Engineer: A tyrosine sits among aliphatic side chains on the strands of this site. The target is a secretion system C-terminal sorting domain-containing protein from Prolixibacteraceae.

Target: MHEKGISLNWSGTVTGINPEITRSNAIVVYPNPGNGIFTVLGANIISLKVTNLSGKVICTSQTPVFDLSNQPIGIYFVSVKTDRTTVVRKIILN

Starting minibinder, our first baseline: MSKKKFKNDEEELKEIFGSKGGQAKKFEKIMKKIGDDPEKIKKMKKVIEEMEKNAEKYGGPEEIVEVFKTMSLEKIKNAMQLLIDNHEKMK

Modelled complex:
């Protein structure tokens, strides 16, 4: 018995529950953009690694919070290691 | 008739998040049930309202809600406190 979105509810993916955020890779960084402290939300986060555009490691953290307020304004990447996978999110410091 | 309403807090959270209304009211309702600090509730409501106001720029609370649905109540409480603390520092 399948309830596989026979309706056009999936055509409303901008409002529906067809997110790419599912069980093992549901990770959000907020705020984005931000001006200092960023919070990572998700289940079973083990560690974070923040890199700049060059791939240089700016910091690592074993908590879901990191602070870039002393870093140059620009684009950074957050690699979030979970118990199942690693997810990368682009963030903007401004 | 079932005597138990919810087996655990996660089931209750999912019901509240699926209810009608704005996201700020949903978070307020949840915090009233599990949080006991009116000042935290007020702060979280403000954070969510600002998220909704700036959703196109910074991301809206809907994505946070979807992530919270995958988390235990304890982790949700900690995440809400982190969001409140960090929001105050952004000002």
């Amino acid at each position: 018995m399948h309830e596989k979105g026979i309706s056009l509810n999936w055509s409303g993916t901008v409002t529906g529950i067809n997110p790419e955020i599912t069980r093992s890779n549901a990770i959000v960084v907020y705020p984005n953009p931000g001006n200092g402290i960023f919070t990572v939300l998700g289940a079973n986060i083990i560690s974070l690694k923040v890199t700049n555009l060059s791939g240089k490691v700016i910091c690592t953290s074993q908590t879901p919070v990191f602070d870039l307020s002393n870093q140059p304004i620009g684009i950074y990447f957050v690699s979030v290691k979970t118990d199942r996978t690693t997810v990368v999110r682009k963030i903007i410091l401004n | 008739m079932s005597k138990k309403k919810f087996k655990n807090d996660e089931e209750e959270l999912k019901e509240i998040f699926g209810s009608k209304g704005g996201q700020a009211k949903k978070f307020e309702k949840i915090m009233k049930k599990i949080g006991d600090d009116p000042e935290k509730i007020k702060k979280m409501k403000k954070v969510i309202e600002e998220m909704e106001k700036n959703a196109e720029k910074y991301g809206g609370p809907e994505e946070i809600v979807e992530v919270f649905k995958t988390m235990s109540l304890e982790k949700i409480k900690n995440a809400m406190q982190l969001l409140i603390d960090n929001h105050e520092k952004m000002k």

Analyst: That is target Y30, with V28 and L41 nearby. Every structure here, and every verdict on binding, is computed rather than measured.

Engineer: Binder M51, in helix 3, rests on target Y30, and K75, in helix 5, hydrogen-bonds to target N44. Could M51I/K75M cost the binder some grip?

Analyst: No, the predicted grip stays about the same. I51 still meets Y30, while M75 trades the hydrogen bond for contact with target A43, so that bond looks dispensable. The baseline stands.

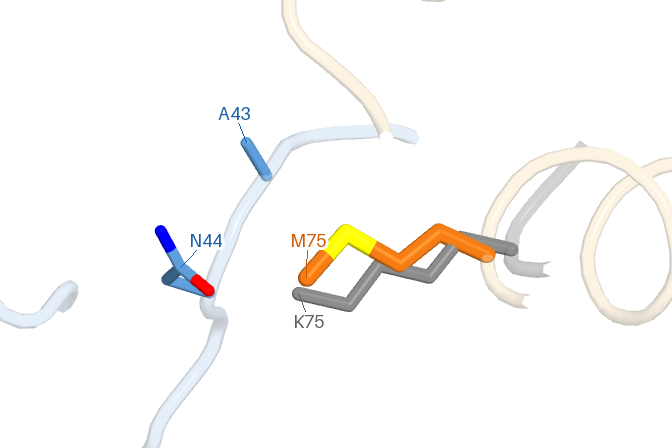
K75M near target A43 and N44, with the old side chain gray, the new one orange and target residues blue. Dashes in these pictures mark polar contacts in a single prediction; the text counts only contacts that most of the models share.

Engineer: Binder E63, in helix 4, lies against target V28. Would E63H compromise the hold?

Analyst: Yes, the modelled hold weakens. H63 only grazes target I21 and V28, and binder F68 loses target L41. The ring may fit less well than glutamate's flexible stem.

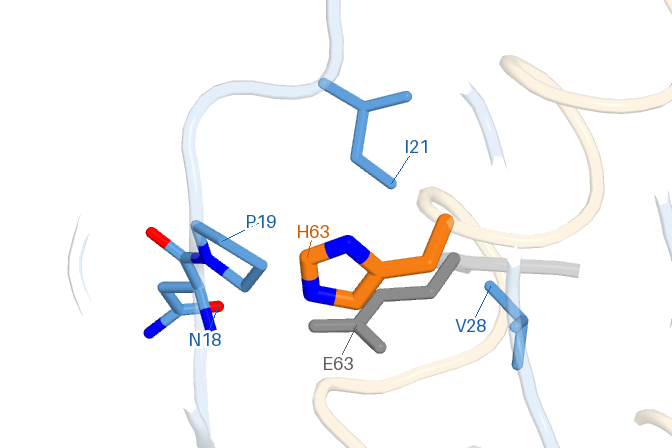
E63H with target N18, P19, I21 and V28.

Engineer: Binder F68, also in helix 4, touches target L41. Is the F68R mutant a weaker or stronger partner?

Analyst: Much weaker, by prediction, with no reliable placement on the target. A charge probably suits this nonpolar spot poorly, or disrupts the binder's own packing.

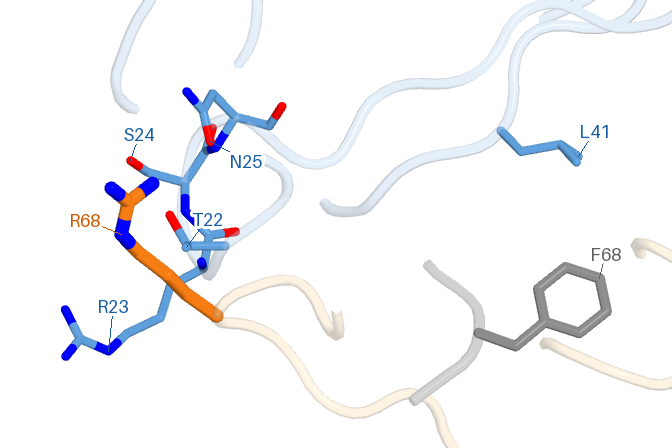
F68R laid onto the baseline pose, near target R23, S24 and L41.

Engineer: Binder A79, in helix 5, just brushes target L41. Should A79N keep, gain or lose binding?

Analyst: It is expected to gain a lot, and becomes the baseline. N79 packs against L41 and hydrogen-bonds to the backbone of target G42. Binder V67 and F68 lose L41, and N86 loses target I37, but an amide reaching exposed backbone apparently outweighs that.

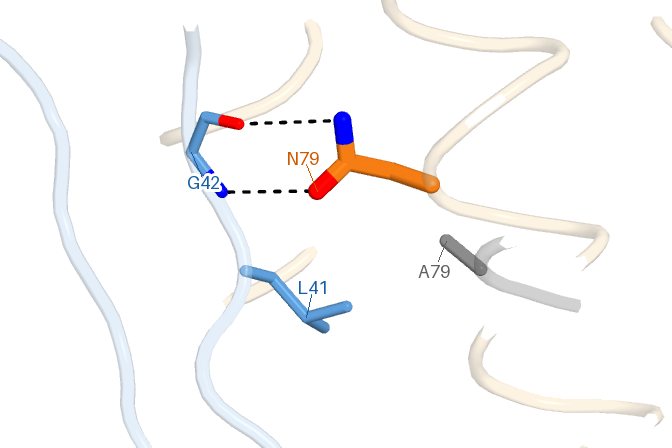
A79N with target L41 and G42.

Engineer: Binder N86, further along helix 5, hydrogen-bonds to target T39. Tell me whether N86Q affects binding.

Analyst: It seems to: predicted binding improves, and we carry it forward. Q86 keeps that bond, adds one to the backbone of target I37, and contacts target Y30, P31, I37 and T39. The extra methylene probably supplies the reach. Binder L83 and K89 also regain Y30 and I37, respectively.

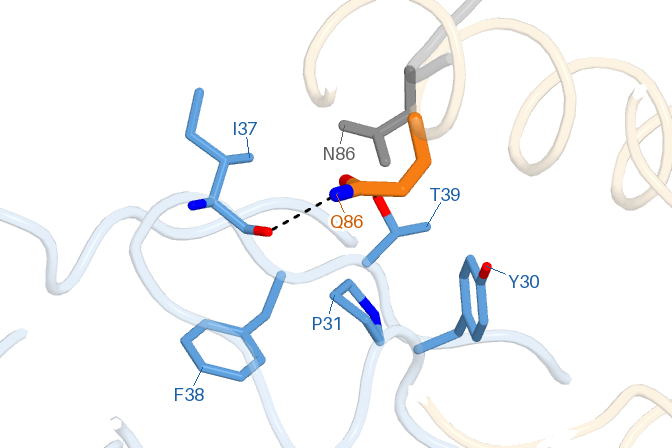
N86Q with target Y30, P31, I37 and T39, the old binder laid onto the new pose.

Engineer: Binder L83, in helix 5, sits on target Y30 and L41. Rate L83Y as positive, negative or null for affinity.

Analyst: Strongly negative, in the predictions. No trustworthy pose emerges, perhaps because tyrosine is too bulky for the space leucine fills.

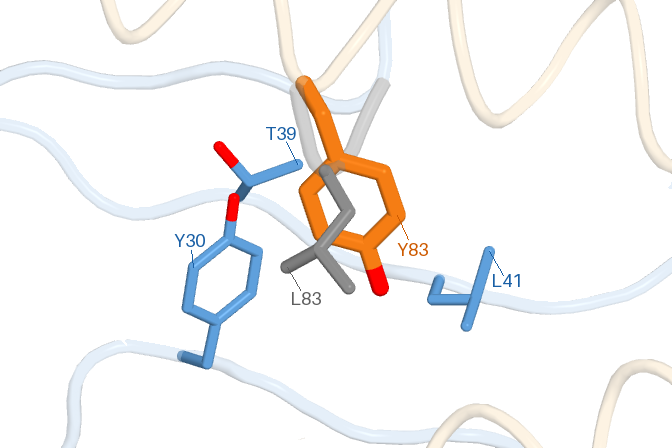
L83Y with target Y30, T39 and L41.

Engineer: Binder I64, in helix 4, also contacts target Y30 and L41. Could I64A loosen the grip?

Analyst: Yes, the computed grip loosens sharply. A64 hardly reaches L41. Binder V67 picks up L41, but L82 loses it and T70 loses target R23. Alanine probably leaves a hydrophobic gap unfilled.

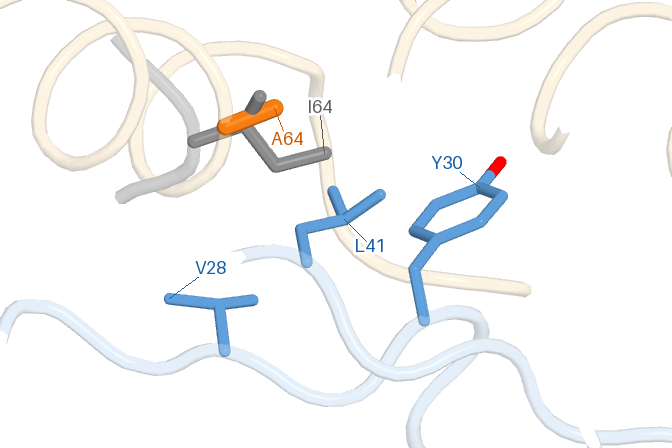
I64A with target V28, Y30 and L41.

Engineer: Binder V67, in helix 4, covers target A26, I27 and V28, while N79 meets target L41 and G42. Would V67E/N79E compromise the hold?

Analyst: Yes, severely, in the model. The binder docks differently, with both glutamates forming salt bridges to target K90 and E79 touching target I92. Acids may be unwelcome at the original, largely nonpolar site, though neither mutation can be blamed alone.

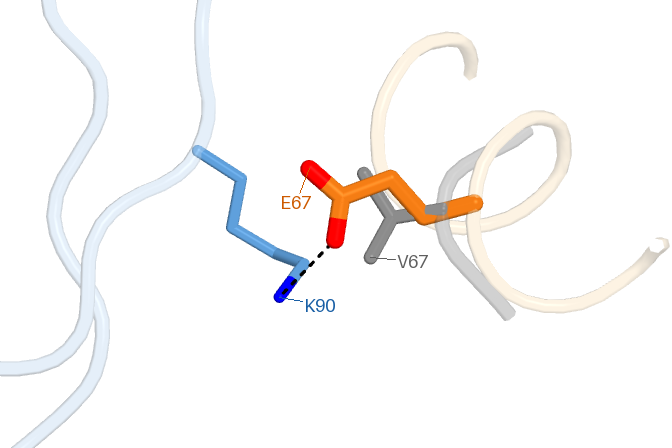
V67E with target K90, the old binder laid onto the new pose.

Engineer: Binder E63 touches target V28, and L82, in helix 5, touches target L41 and P64. Is E63Y/L82I a weaker or stronger partner?

Analyst: Far weaker, the prediction says. Y63 skims V28, and I82 keeps only P64. Binder Q86 gains target V65 but loses target Y30 and P31, and L83 loses Y30 too. Either change in shape could be unseating the helices.

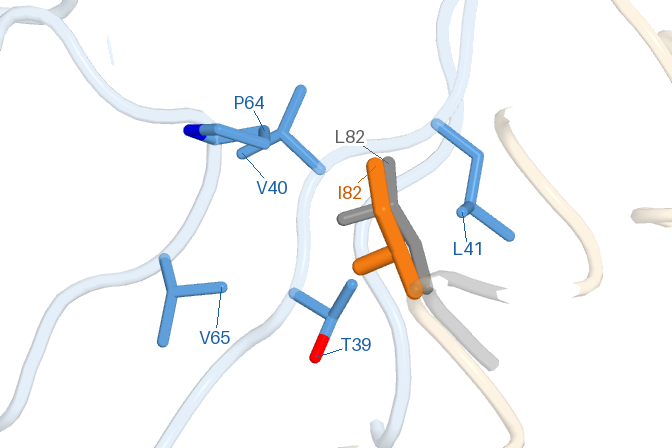
L82I with target T39, L41, P64 and V65.

Engineer: Take binder E63 again, on target V28, with helix 5's H87, which grazes target Y30. Does E63R/H87N keep, gain or lose binding?

Analyst: It is predicted to lose heavily. The pose shifts, leaving R63 faintly touching target I92 and N87 hydrogen-bonded to target N52. Binder M51 loses Y30, and Y58 loses target P31 and its backbone bond to target N32. Charge reversal may contribute, but the two effects cannot be separated.

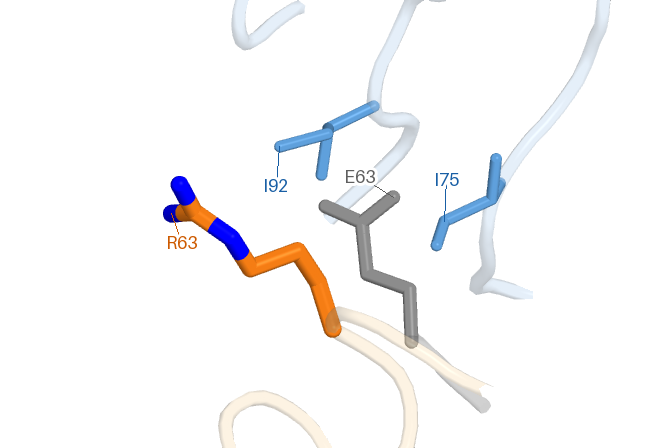
E63R with target I75 and I92, the old binder laid onto the new pose.

Engineer: Binder S19 is in a loop, without lasting target contact. Tell me whether S19A affects binding.

Analyst: It doesn't appear to in the model. A19 likewise stays clear of the target, and the baseline is unchanged.

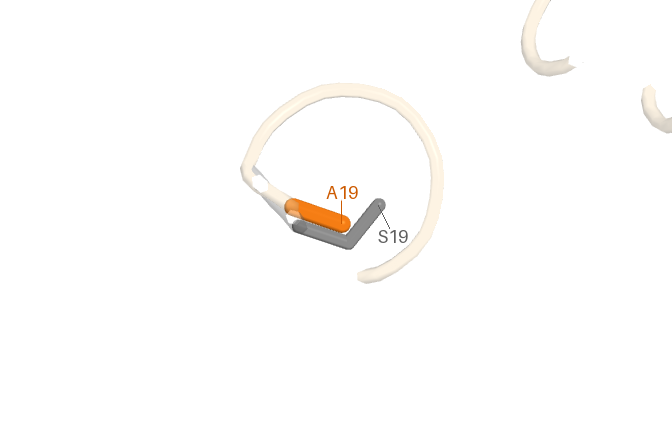
S19A, with no target residue close enough to draw.

Engineer: Binder N79 lies on target L41 and bonds to the backbone of target G42. Rate N79A for affinity.

Analyst: Negative, as computed. Alanine cannot make that hydrogen bond and scarcely meets L41, which supports the amide's value even with Q86 present.

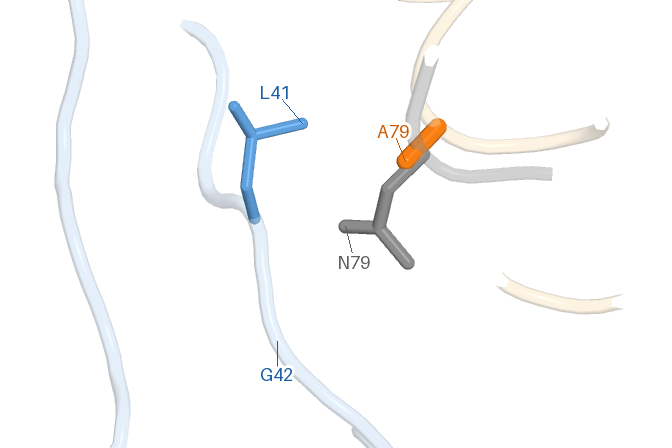
N79A with target L41 and G42.

Engineer: Back to binder I64, on target Y30 and L41. Could I64Y cost some grip?

Analyst: Yes, a great deal of predicted grip, and no dependable pose remains. With alanine also faring badly, this position seems to need a close fit.

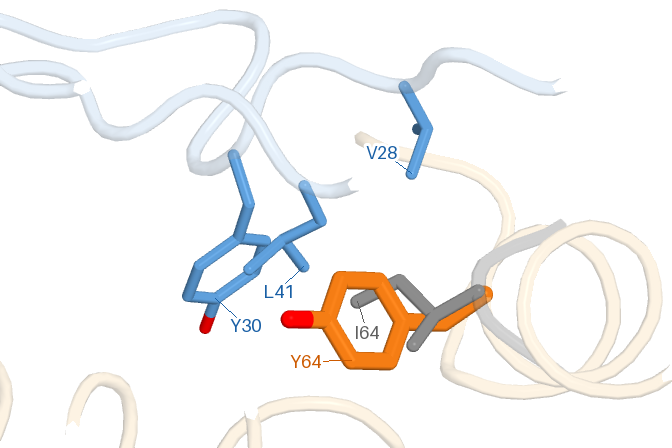
I64Y laid onto the baseline pose, with target V28, Y30 and L41.

Engineer: Binder loop residues D37 and K91 have no stable target contacts. Would D37S/K91Q compromise the hold?

Analyst: Unlikely; the modelled hold tightens, and this mutant becomes the baseline. Neither new residue settles on the target, so contacts don't explain the gain, and neither mutation earns separate credit.

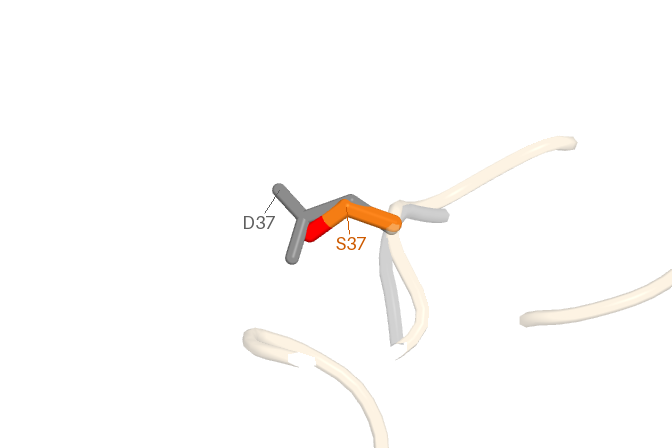
D37S, with no target residue close enough to draw.

Engineer: Binder L13, in helix 1, makes no regular target contact. Is L13A a weaker or stronger partner?

Analyst: Apparently neither, by prediction. A13 stays off the target too. Binder Q86 gains target F38 while L83 loses target L41, and we keep the baseline.

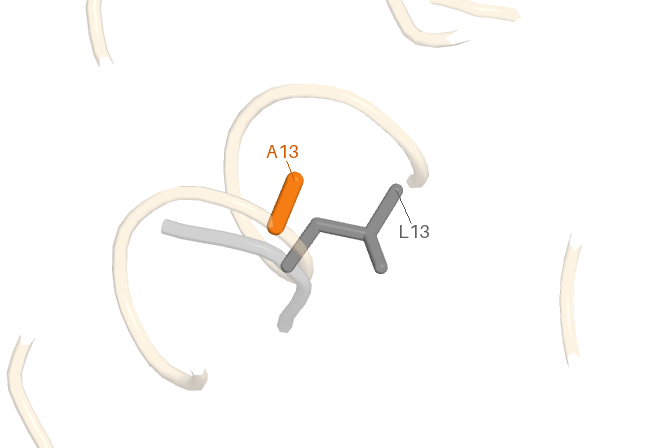
L13A, with no target residue close enough to draw.

Engineer: Binder I64 now touches target V28, Y30 and L41. Should I64F keep, gain or lose binding?

Analyst: A large loss is expected. F64 touches the same residues, yet binder T70 loses target A26 and L82 loses L41. The ring may prop the helices away, suggesting that hydrophobicity without the matching shape is insufficient.

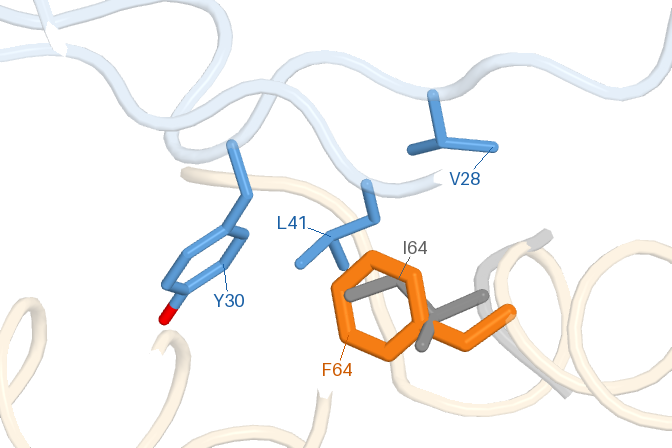
I64F with target V28, Y30 and L41.

Engineer: Binder K89, late in helix 5, leans on target I37. Tell me whether K89R affects binding.

Analyst: Not noticeably, as modelled, so lysine stays. R89 keeps I37 and adds a hydrogen bond to target T39, perhaps redundant because binder Q86 already bonds there.

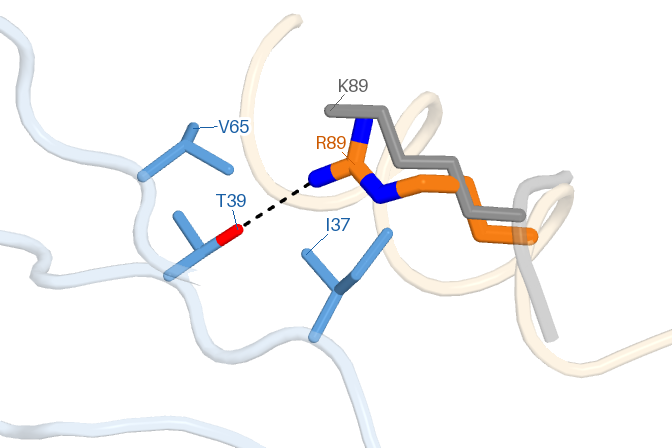
K89R with target I37, T39 and V65.

Engineer: Binder I64 contacts target V28, Y30 and L41, and helix 5's M90 contacts target P31. Rate I64Y/M90L.

Analyst: Strongly negative for predicted affinity. The pose shifts, Y64 retains only L41, and L90 has no consistent contact. Binder F27 and E28 meet target L8, while binder M51, Y58 and E63 lose contacts at the original site. I64Y fares badly alone, so it could account for this.

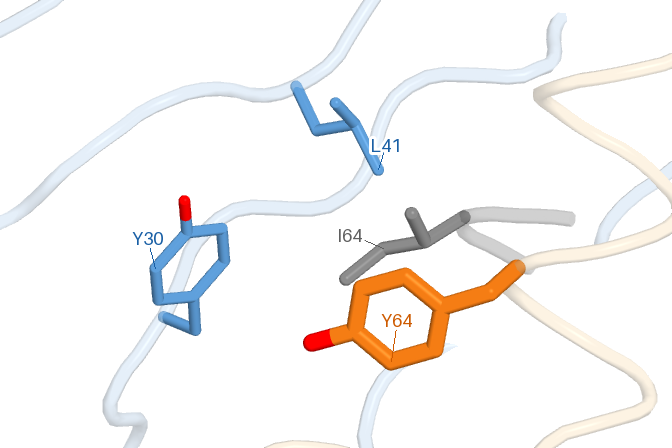
I64Y with target Y30 and L41, the old binder laid onto the new pose.

Engineer: Binder K75 now rests on target A43. Could K75Q cost some grip?

Analyst: No, the computed grip stays much as before. Q75 lightly brushes target A43 and N44, and binder E10 gains a salt bridge with target R23. As with methionine, the position seems tolerant. The baseline stands.

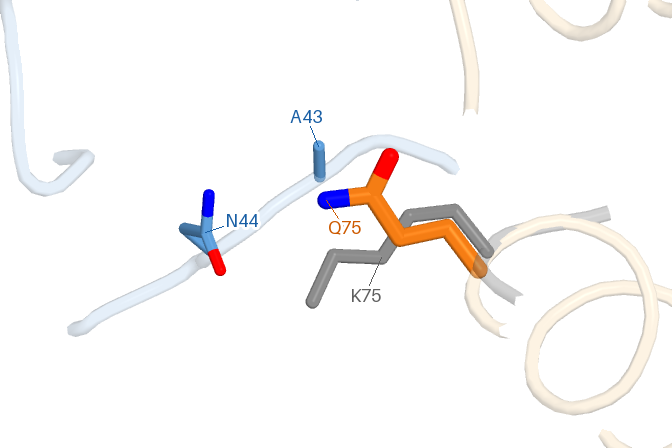
K75Q with target A43 and N44.

Engineer: Which design comes out best overall?

Analyst: The one carrying D37S/A79N/N86Q/K91Q, predicted to bind far better than the start, with a confidently modelled interface: MSKKKFKNDEEELKEIFGSKGGQAKKFEKIMKKIGDSPEKIKKMKKVIEEMEKNAEKYGGPEEIVEVFKTMSLEKIKNNMQLLIDQHEKMQ

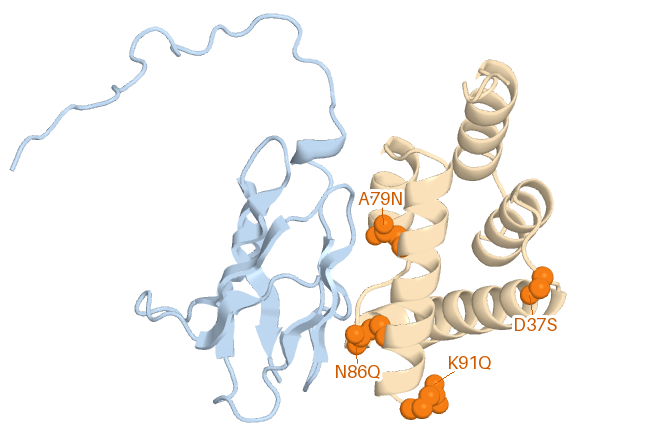
The final complex, target pale blue and binder pale orange, with side chains that differ from the start as orange spheres.

Engineer: What does this target want from a binder?

Analyst: The predictions favor closely fitted aliphatic side chains over target V28, Y30 and L41, especially binder I64 and L83, supported by V67 and L82. Around them, they favor neutral amides that reach target backbone: N79 for G42, and Q86 for I37 as well as the T39 side chain. Binder E63 and F68 are best retained, while positions 51, 75 and 89 tolerate the substitutions tried.

The predictions argue against alanine at binder positions 64 and 79, aromatic rings at 64, tyrosine at 83, histidine at 63, arginine at 68, and paired acids at 67 and 79.